An arginine on a helix of our target, a bacterial DUF2442 domain-containing protein, meets both chains of an antibody Fv. Every structure and binding effect here is computed, not measured.

Here is the target: MATATFEVKTYEIKIARELNASSDGTKLKFPAYILCRGEGYHVVVYVLDDTSPVPANTFIPERKRGTIFVPRWQFEWFVDLLRNETPVYCYLNNDAPNWNALYTGQEPVGEHEL

And here is the starting antibody: VH: QVQLQESGPGLVKPSETLSLTCTVSGFSILFNYWHWVRQAPGKGLEWLGVIYDFAIKEYNTPFTSRLTISVDTSKNQFSLKLSSVTAADTAVYYCAREGNVLFDHWGQGTLVTVSS VL: EIVLTQSPDFQSVTPKEKVTITCRASQSVRKYLHWYQQKPDQSPKLLIKHATTLESGIPSRFSGSGSGTDFTLTINSLEAEDAATYYCQQLLEYPVTFGQGTKLEIK

Here is the predicted structure of the unmutated complex.
Amino acid sequence: MATATFEVKTYEIKIARELNASSDGTKLKFPAYILCRGEGYHVVVYVLDDTSPVPANTFIPERKRGTIFVPRWQFEWFVDLLRNETPVYCYLNNDAPNWNALYTGQEPVGEHEL
Amino acid sequence: QVQLQESGPGLVKPSETLSLTCTVSGFSILFNYWHWVRQAPGKGLEWLGVIYDFAIKEYNTPFTSRLTISVDTSKNQFSLKLSSVTAADTAVYYCAREGNVLFDHWGQGTLVTVSS
Amino acid sequence: EIVLTQSPDFQSVTPKEKVTITCRASQSVRKYLHWYQQKPDQSPKLLIKHATTLESGIPSRFSGSGSGTDFTLTINSLEAEDAATYYCQQLLEYPVTFGQGTKLEIK
Repeated sequence: MATATFEVKTYEIKIARELNASSDGTKLKFPAYILCRGEGYHVVVYVLDDTSPVPANTFIPERKRGTIFVPRWQFEWFVDLLRNETPVYCYLNNDAPNWNALYTGQEPVGEHEL
Repeated sequence: QVQLQESGPGLVKPSETLSLTCTVSGFSILFNYWHWVRQAPGKGLEWLGVIYDFAIKEYNTPFTSRLTISVDTSKNQFSLKLSSVTAADTAVYYCAREGNVLFDHWGQGTLVTVSS
Repeated sequence: EIVLTQSPDFQSVTPKEKVTITCRASQSVRKYLHWYQQKPDQSPKLLIKHATTLESGIPSRFSGSGSGTDFTLTINSLEAEDAATYYCQQLLEYPVTFGQGTKLEIK
């Protein structure tokens, strides 16, 4: 079993009218992706259009590379997390790749300044 | 069925830029690792570089100043540009796909000769 | 950079003999060592993937062994069509590296 966690240090968003791909013979359309990098790792969040089936996520430990495939309606959740939170972490799992996620740590209660 | 096909000029003048394209059918360029490898006449195989996840690139050290690998998603192609070529750059150039930490598909190869 | 050193560089072999080619890595490549056959004017042909797994369509006289740093390609009962150059290749790390090649000729 191989898992990894890394802090996202940079991210990049590409939005296009139409991007197409084939995964295991299935044609996929995705209007956006988010490339997250940190600690020599990266994860690509592929945002699928409403007509595309959602493929399984992956983690390739030898390449320090993961994927998260999400339906279109989750796009803004990932963008909002990356824009508004720090630190942001990525969890990757080779045996259960559908658990691949972006997440934050616990936020201490009452740490906001007045 | 996955197929890779190299194309480009077979003759390039010294000091100019060698430019090749690999056309991919049966697989999307977007989700895979795409490599260039060359073999000078009578010599061994030499890895040039890789592009993956749209724009992430790794180049073999001797080529870092001269090599550009890029992707054209609309044409499902990836390309090689090698600037300032000399006779030492004469070789058969192969494109390859990496799957499962393995080059699981190769192009046929195309000979590029650098000559005046 | 992981250097792969093959032995021998060249071997002239009688048909039906056993041939052994070795590949030594300068550091561990785990199982990510592959063997290719290349005939003149052809692209490399995959024989053995991940050190020991025979590629589909490759005759059973070919086998691979080893892990880590020391690897062997074996041709059991050489045939005339096996005259070629053989390369090992590691893909664990970039830069991707190849052995210098072993040329087999038939007597």

Antibody residues carry H: or L: for the heavy or light chain and are numbered sequentially along each; target residues have no prefix. Our arginine, Arg63, forms a salt bridge with H:Glu98 and hydrogen bonds with CDR-L3. Its neighbor Glu62 pairs with L:Arg30, while CDR-H1 and CDR-H2 cover strands bearing Phe30, Tyr46 and Arg65. Each candidate is built on the best design so far, the incumbent, and judged against it.

We begin with H:Leu30→Trp + H:Ile56→Tyr + H:Val101→Asp: a predicted setback. The original residues touch Ala21 and Phe30, the patch around Leu35, and Glu62, respectively. The variant cannot be placed reliably, so crowding by the rings or repulsion between aspartate and Glu62 remains conjecture.

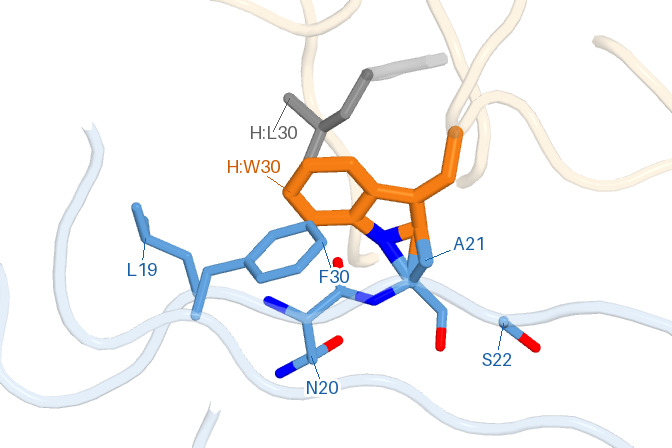
H:Leu30→Trp, with the old side chain gray, the new one orange, and target residues, including Ala21 and Phe30, blue. These views use one predicted model apiece and draw its polar contacts as dashes; only those that persist from model to model count as bonds in the text.

In the H:Ile56→Leu variant, predicted binding is about as strong as in the incumbent, which stays. Leucine keeps Leu35 and His42 but lets go of Arg37, suggesting that this packing contact adds little.

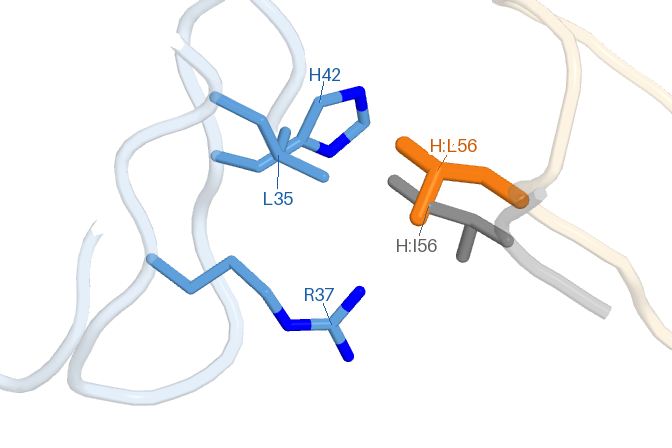
H:Ile56→Leu beside Leu35, Arg37 and His42.

When H:Tyr33→Met + H:Glu98→Leu + L:Tyr94→His is modeled, the complex is greatly destabilized. All the replaced residues contact Arg63, and no trustworthy structure emerges without them. Leucine cannot preserve the salt bridge, a plausible cause, though we cannot separate the substitutions.

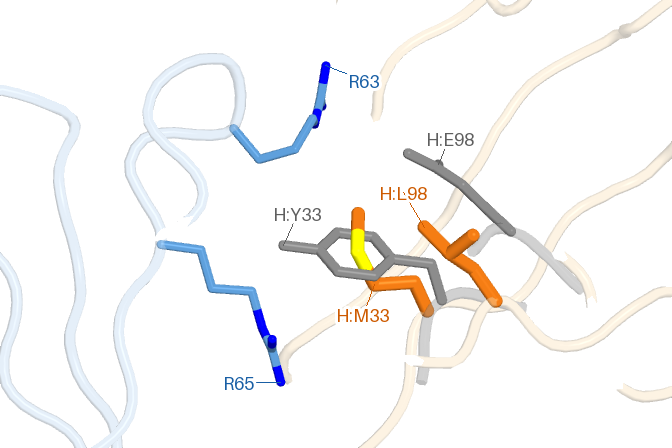
H:Tyr33→Met and H:Glu98→Leu with Arg63 and Arg65.

Swapping in H:Leu102→Ile is expected to leave a weaker binder. This CDR-H3 leucine has no lasting contact with the target, and the variant's placement is uncertain, so contacts offer no explanation.

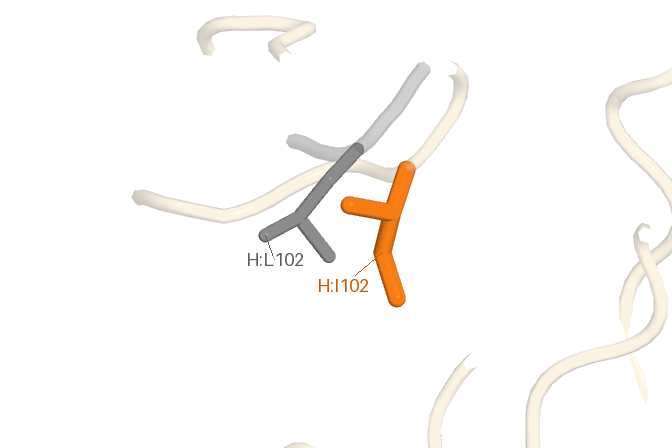
H:Leu102→Ile, with no target residue near enough to draw.

Our reading of L:Tyr32→Lys: probably little change in predicted affinity, so tyrosine stays. In CDR-L1, lysine still lies against Glu62 and replaces a hydrogen bond to it with a salt bridge, apparently an even trade.

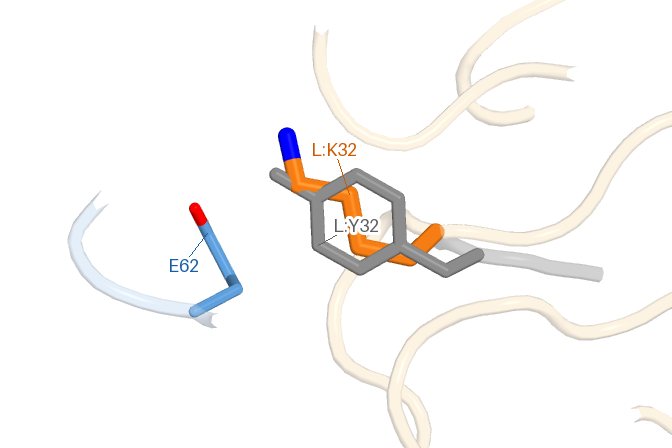
L:Tyr32→Lys next to Glu62.

The summary for H:Tyr33→Leu is a large predicted improvement, and it becomes the incumbent. Like tyrosine, this CDR-H1 leucine rests against Arg63 and Arg65. The gains come nearby: the H:Phe31 backbone hydrogen-bonds to Arg65, H:Tyr52 leans on that same arginine, and H:Asp53 packs against His42. A smaller side chain may let its neighbors settle closer.

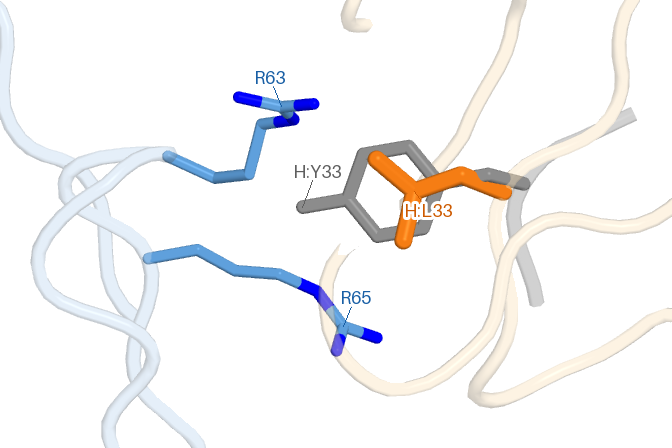
H:Tyr33→Leu with Arg63 and Arg65.

In the H:Leu30→Ile variant, computed binding is stronger than in the incumbent, so we carry it forward. This CDR-H1 residue keeps Phe30 and exchanges Ala21 for Tyr46. Branching nearer the backbone may fit those aromatic rings better.

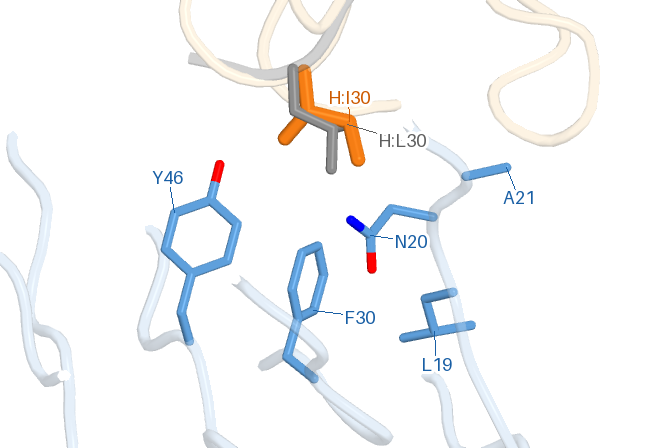
H:Leu30→Ile among Ala21, Phe30 and Tyr46.

When we model H:Phe31→Tyr + H:Phe54→Tyr + H:Val101→Leu, the complex is destabilized. H:Tyr31 adds Phe30 and H:Leu101 adds Arg63, but H:Tyr54 loses Phe30, Val44 and Tyr46, and H:Leu33 slips off Arg63. The lost packing may outweigh the additions.

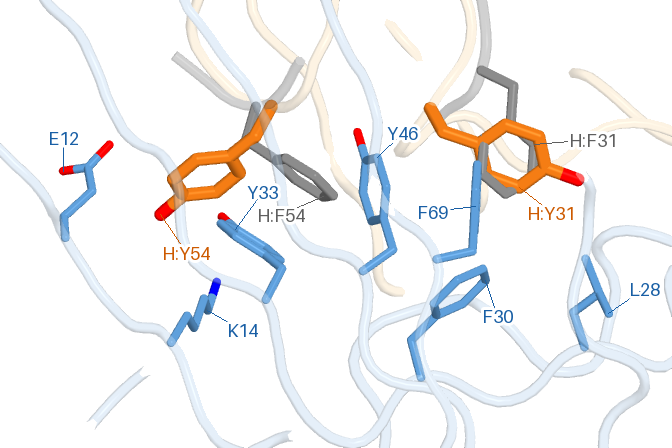
H:Phe31→Tyr and H:Phe54→Tyr with Leu28, Phe30, Tyr33, Tyr46 and Phe69.

Bringing in H:Leu33→Tyr + H:Val101→Leu + L:Leu91→Ala is predicted to leave a much weaker binder. Each position keeps its contacts, and H:Leu101 reaches Arg63 too. But H:Phe31 loses its backbone bond to Arg65, while H:Tyr52 and H:Asp53 lose contacts with His42. The returning tyrosine is a suspect, since removing it brought that backbone bond.

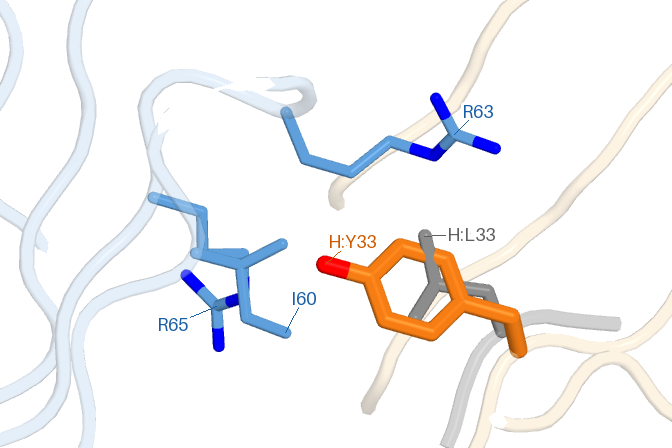
H:Leu33→Tyr near Ile60, Arg63 and Arg65.

Our reading of H:Asn32→Trp + H:Ile56→Asp + L:Leu92→His: a large predicted affinity loss. H:Trp32 finds no steady partner, and L:His92 preserves the backbone bond to Arg63. H:Asp56 gains a salt bridge to Arg37 but abandons Leu35 and His42, and H:Phe31 again loses its bond to Arg65. Charge may be a poor replacement for hydrophobic packing here.

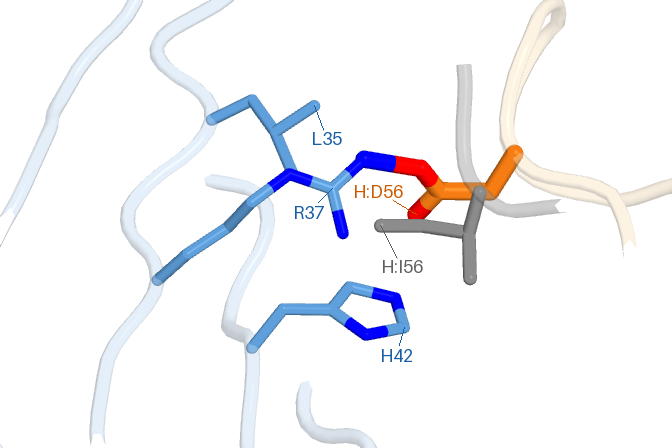
H:Ile56→Asp beside Leu35, Arg37 and His42.

For H:Asn32→Trp + H:Asn100→Asp + H:Val101→Ile, the summary is a predicted improvement, and all three enter the incumbent. H:Trp32 only grazes Arg65, as asparagine does. In CDR-H3, H:Asp100 likewise lacks a steady contact, and H:Ile101 takes over valine's place against Glu62. Elsewhere, H:Asp53 loses packing against Arg65. These contacts do not explain the gain, and no single substitution earns the credit.

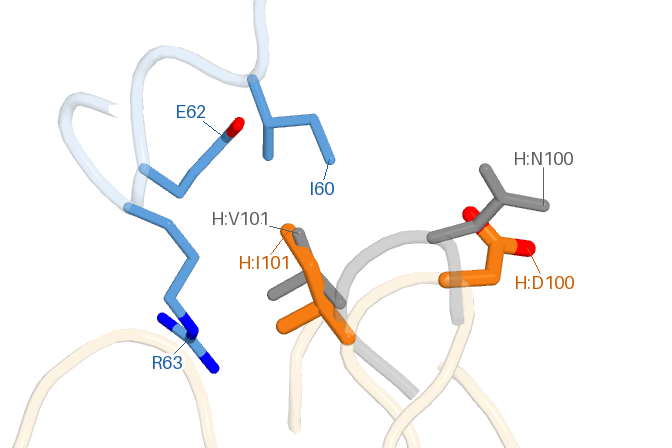
H:Val101→Ile and H:Asn100→Asp with Ile60, Glu62 and Arg63.

In the H:Ser28→Ile + H:Phe31→Tyr + H:Ile101→Arg variant, predicted binding is far weaker. In the incumbent, these positions touch Ala21, the patch around Leu28 and Tyr46, and Glu62. You might imagine arginine pairing with that glutamate, but there is no dependable structure to tell us.

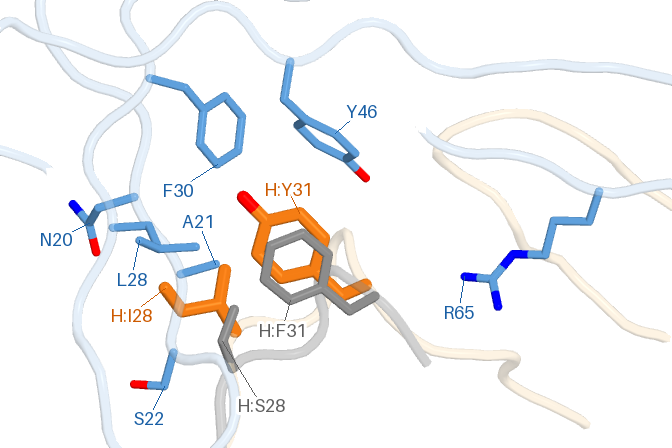
H:Phe31→Tyr and H:Ser28→Ile, laid onto the earlier design's pose near Ala21, Leu28 and Tyr46.

When L:Leu91→Tyr is modeled, the complex is severely destabilized. This CDR-L3 leucine holds Arg63 through its backbone, a bond that alanine also makes in an earlier candidate. A bulky ring may not fit, though the variant's geometry is too uncertain to confirm that.

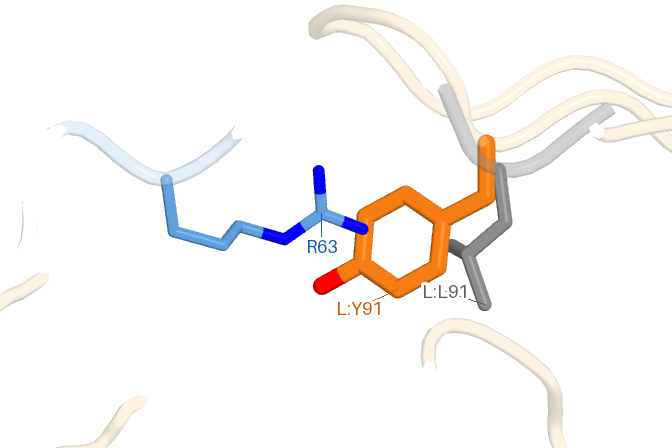
L:Leu91→Tyr, laid onto the earlier design's pose beside Arg63.

Swapping in H:Phe31→Ser is expected to give a weaker binder. Serine retains the backbone bond to Arg65 but gives up the ring's contacts with Ala21, Ser23, Leu28, Tyr46 and Phe69. New contacts elsewhere, including a hydrogen bond from H:Thr73 to the Leu19 backbone, apparently cannot compensate.

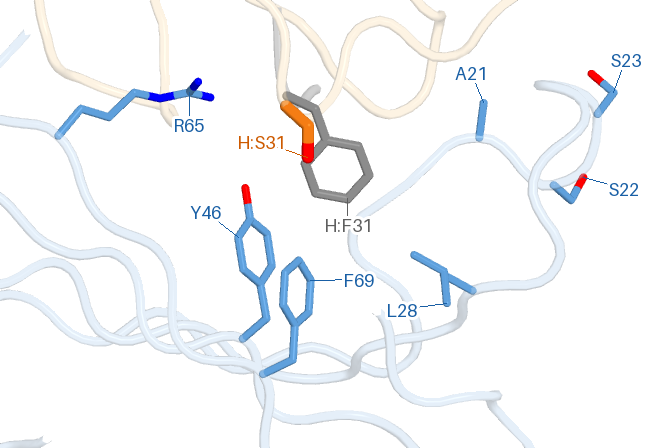
H:Phe31→Ser among Ala21, Ser23, Leu28, Tyr46, Arg65 and Phe69.

Our reading of H:Leu33→Tyr alone: a large loss of computed affinity. Either residue touches Arg63, but with tyrosine here, H:Tyr52 comes away from Arg65. Again, this position seems to act through its neighbors.

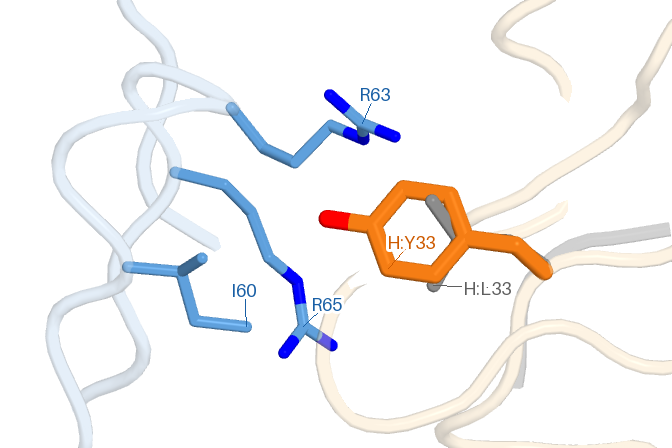
H:Leu33→Tyr with Ile60, Arg63 and Arg65.

The summary for H:Phe31→Tyr by itself is a predicted setback. The ring keeps Leu28 and Phe69 but loses Ala21, Ser23 and Tyr46, and the backbone bond to Arg65 goes too. The hydroxyl may be awkward in this largely nonpolar patch, consistent with both earlier candidates that carry it.

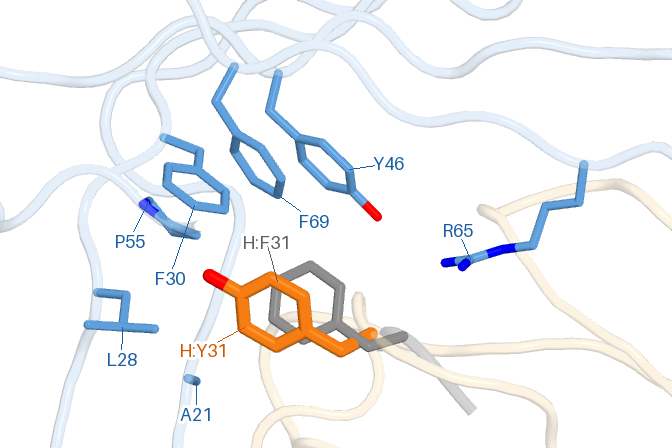
H:Phe31→Tyr among Ala21, Leu28, Tyr46, Arg65 and Phe69.

In the H:Phe54→Tyr variant, modeled binding is far weaker than in the incumbent. This CDR-H2 ring keeps Tyr33 and Tyr46 but loses Phe30, while H:Phe31 parts from Tyr46. Both candidates with this tyrosine lose its Phe30 contact, suggesting that the hydroxyl displaces the ring within the aromatic cluster.

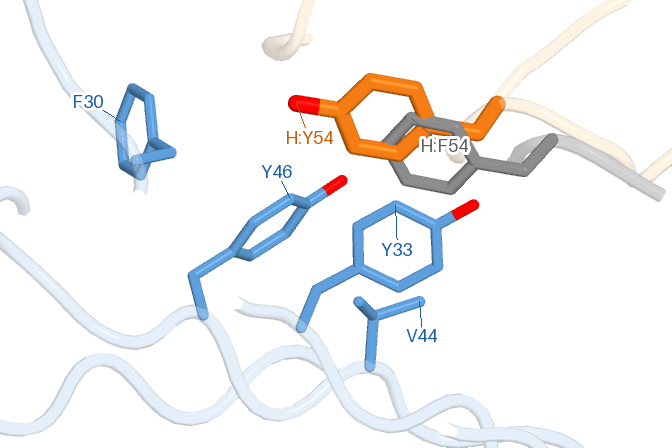
H:Phe54→Tyr with Phe30, Tyr33, Val44 and Tyr46.

The best design overall therefore carries H:Leu30→Ile + H:Asn32→Trp + H:Tyr33→Leu + H:Asn100→Asp + H:Val101→Ile. It is predicted to bind far better than the start, with a confidently modeled interface.

Here is its sequence: VH: QVQLQESGPGLVKPSETLSLTCTVSGFSIIFWLWHWVRQAPGKGLEWLGVIYDFAIKEYNTPFTSRLTISVDTSKNQFSLKLSSVTAADTAVYYCAREGDILFDHWGQGTLVTVSS VL: EIVLTQSPDFQSVTPKEKVTITCRASQSVRKYLHWYQQKPDQSPKLLIKHATTLESGIPSRFSGSGSGTDFTLTINSLEAEDAATYYCQQLLEYPVTFGQGTKLEIK

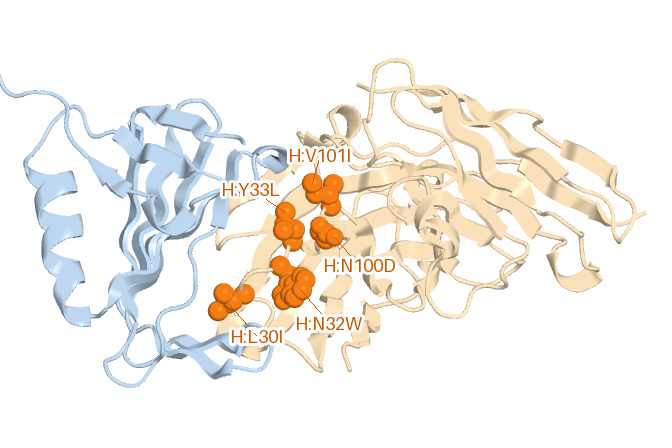
The whole final complex, with the target pale blue, the binder pale orange, and side chains that differ from the start as orange spheres.

So what does this target want? Across its strands, the predictions favor closely fitted hydrophobic side chains: isoleucine at H:30, phenylalanine at H:31 and H:54, and isoleucine or leucine at H:56. Beside the arginines they strongly favor leucine over tyrosine at H:33, with H:Tyr52 and H:Asp53 engaging His42 and Arg65.

On the helix, the favored design meets Arg63 with acidic H:Glu98, hydrogen-bonding L:Tyr94 and the backbones of L:Leu91 and L:Leu92. Glu62 gets L:Arg30 and a polar partner at L:32, either tyrosine or lysine. H:Trp32, H:Asp100 and H:Ile101 are supported only as a set.

The predictions argue against shrinking H:31 to serine, placing isoleucine at H:102, or putting tyrosine at H:31, H:33, H:54 or L:91. On this surface, even one added hydroxyl can be costly in the models.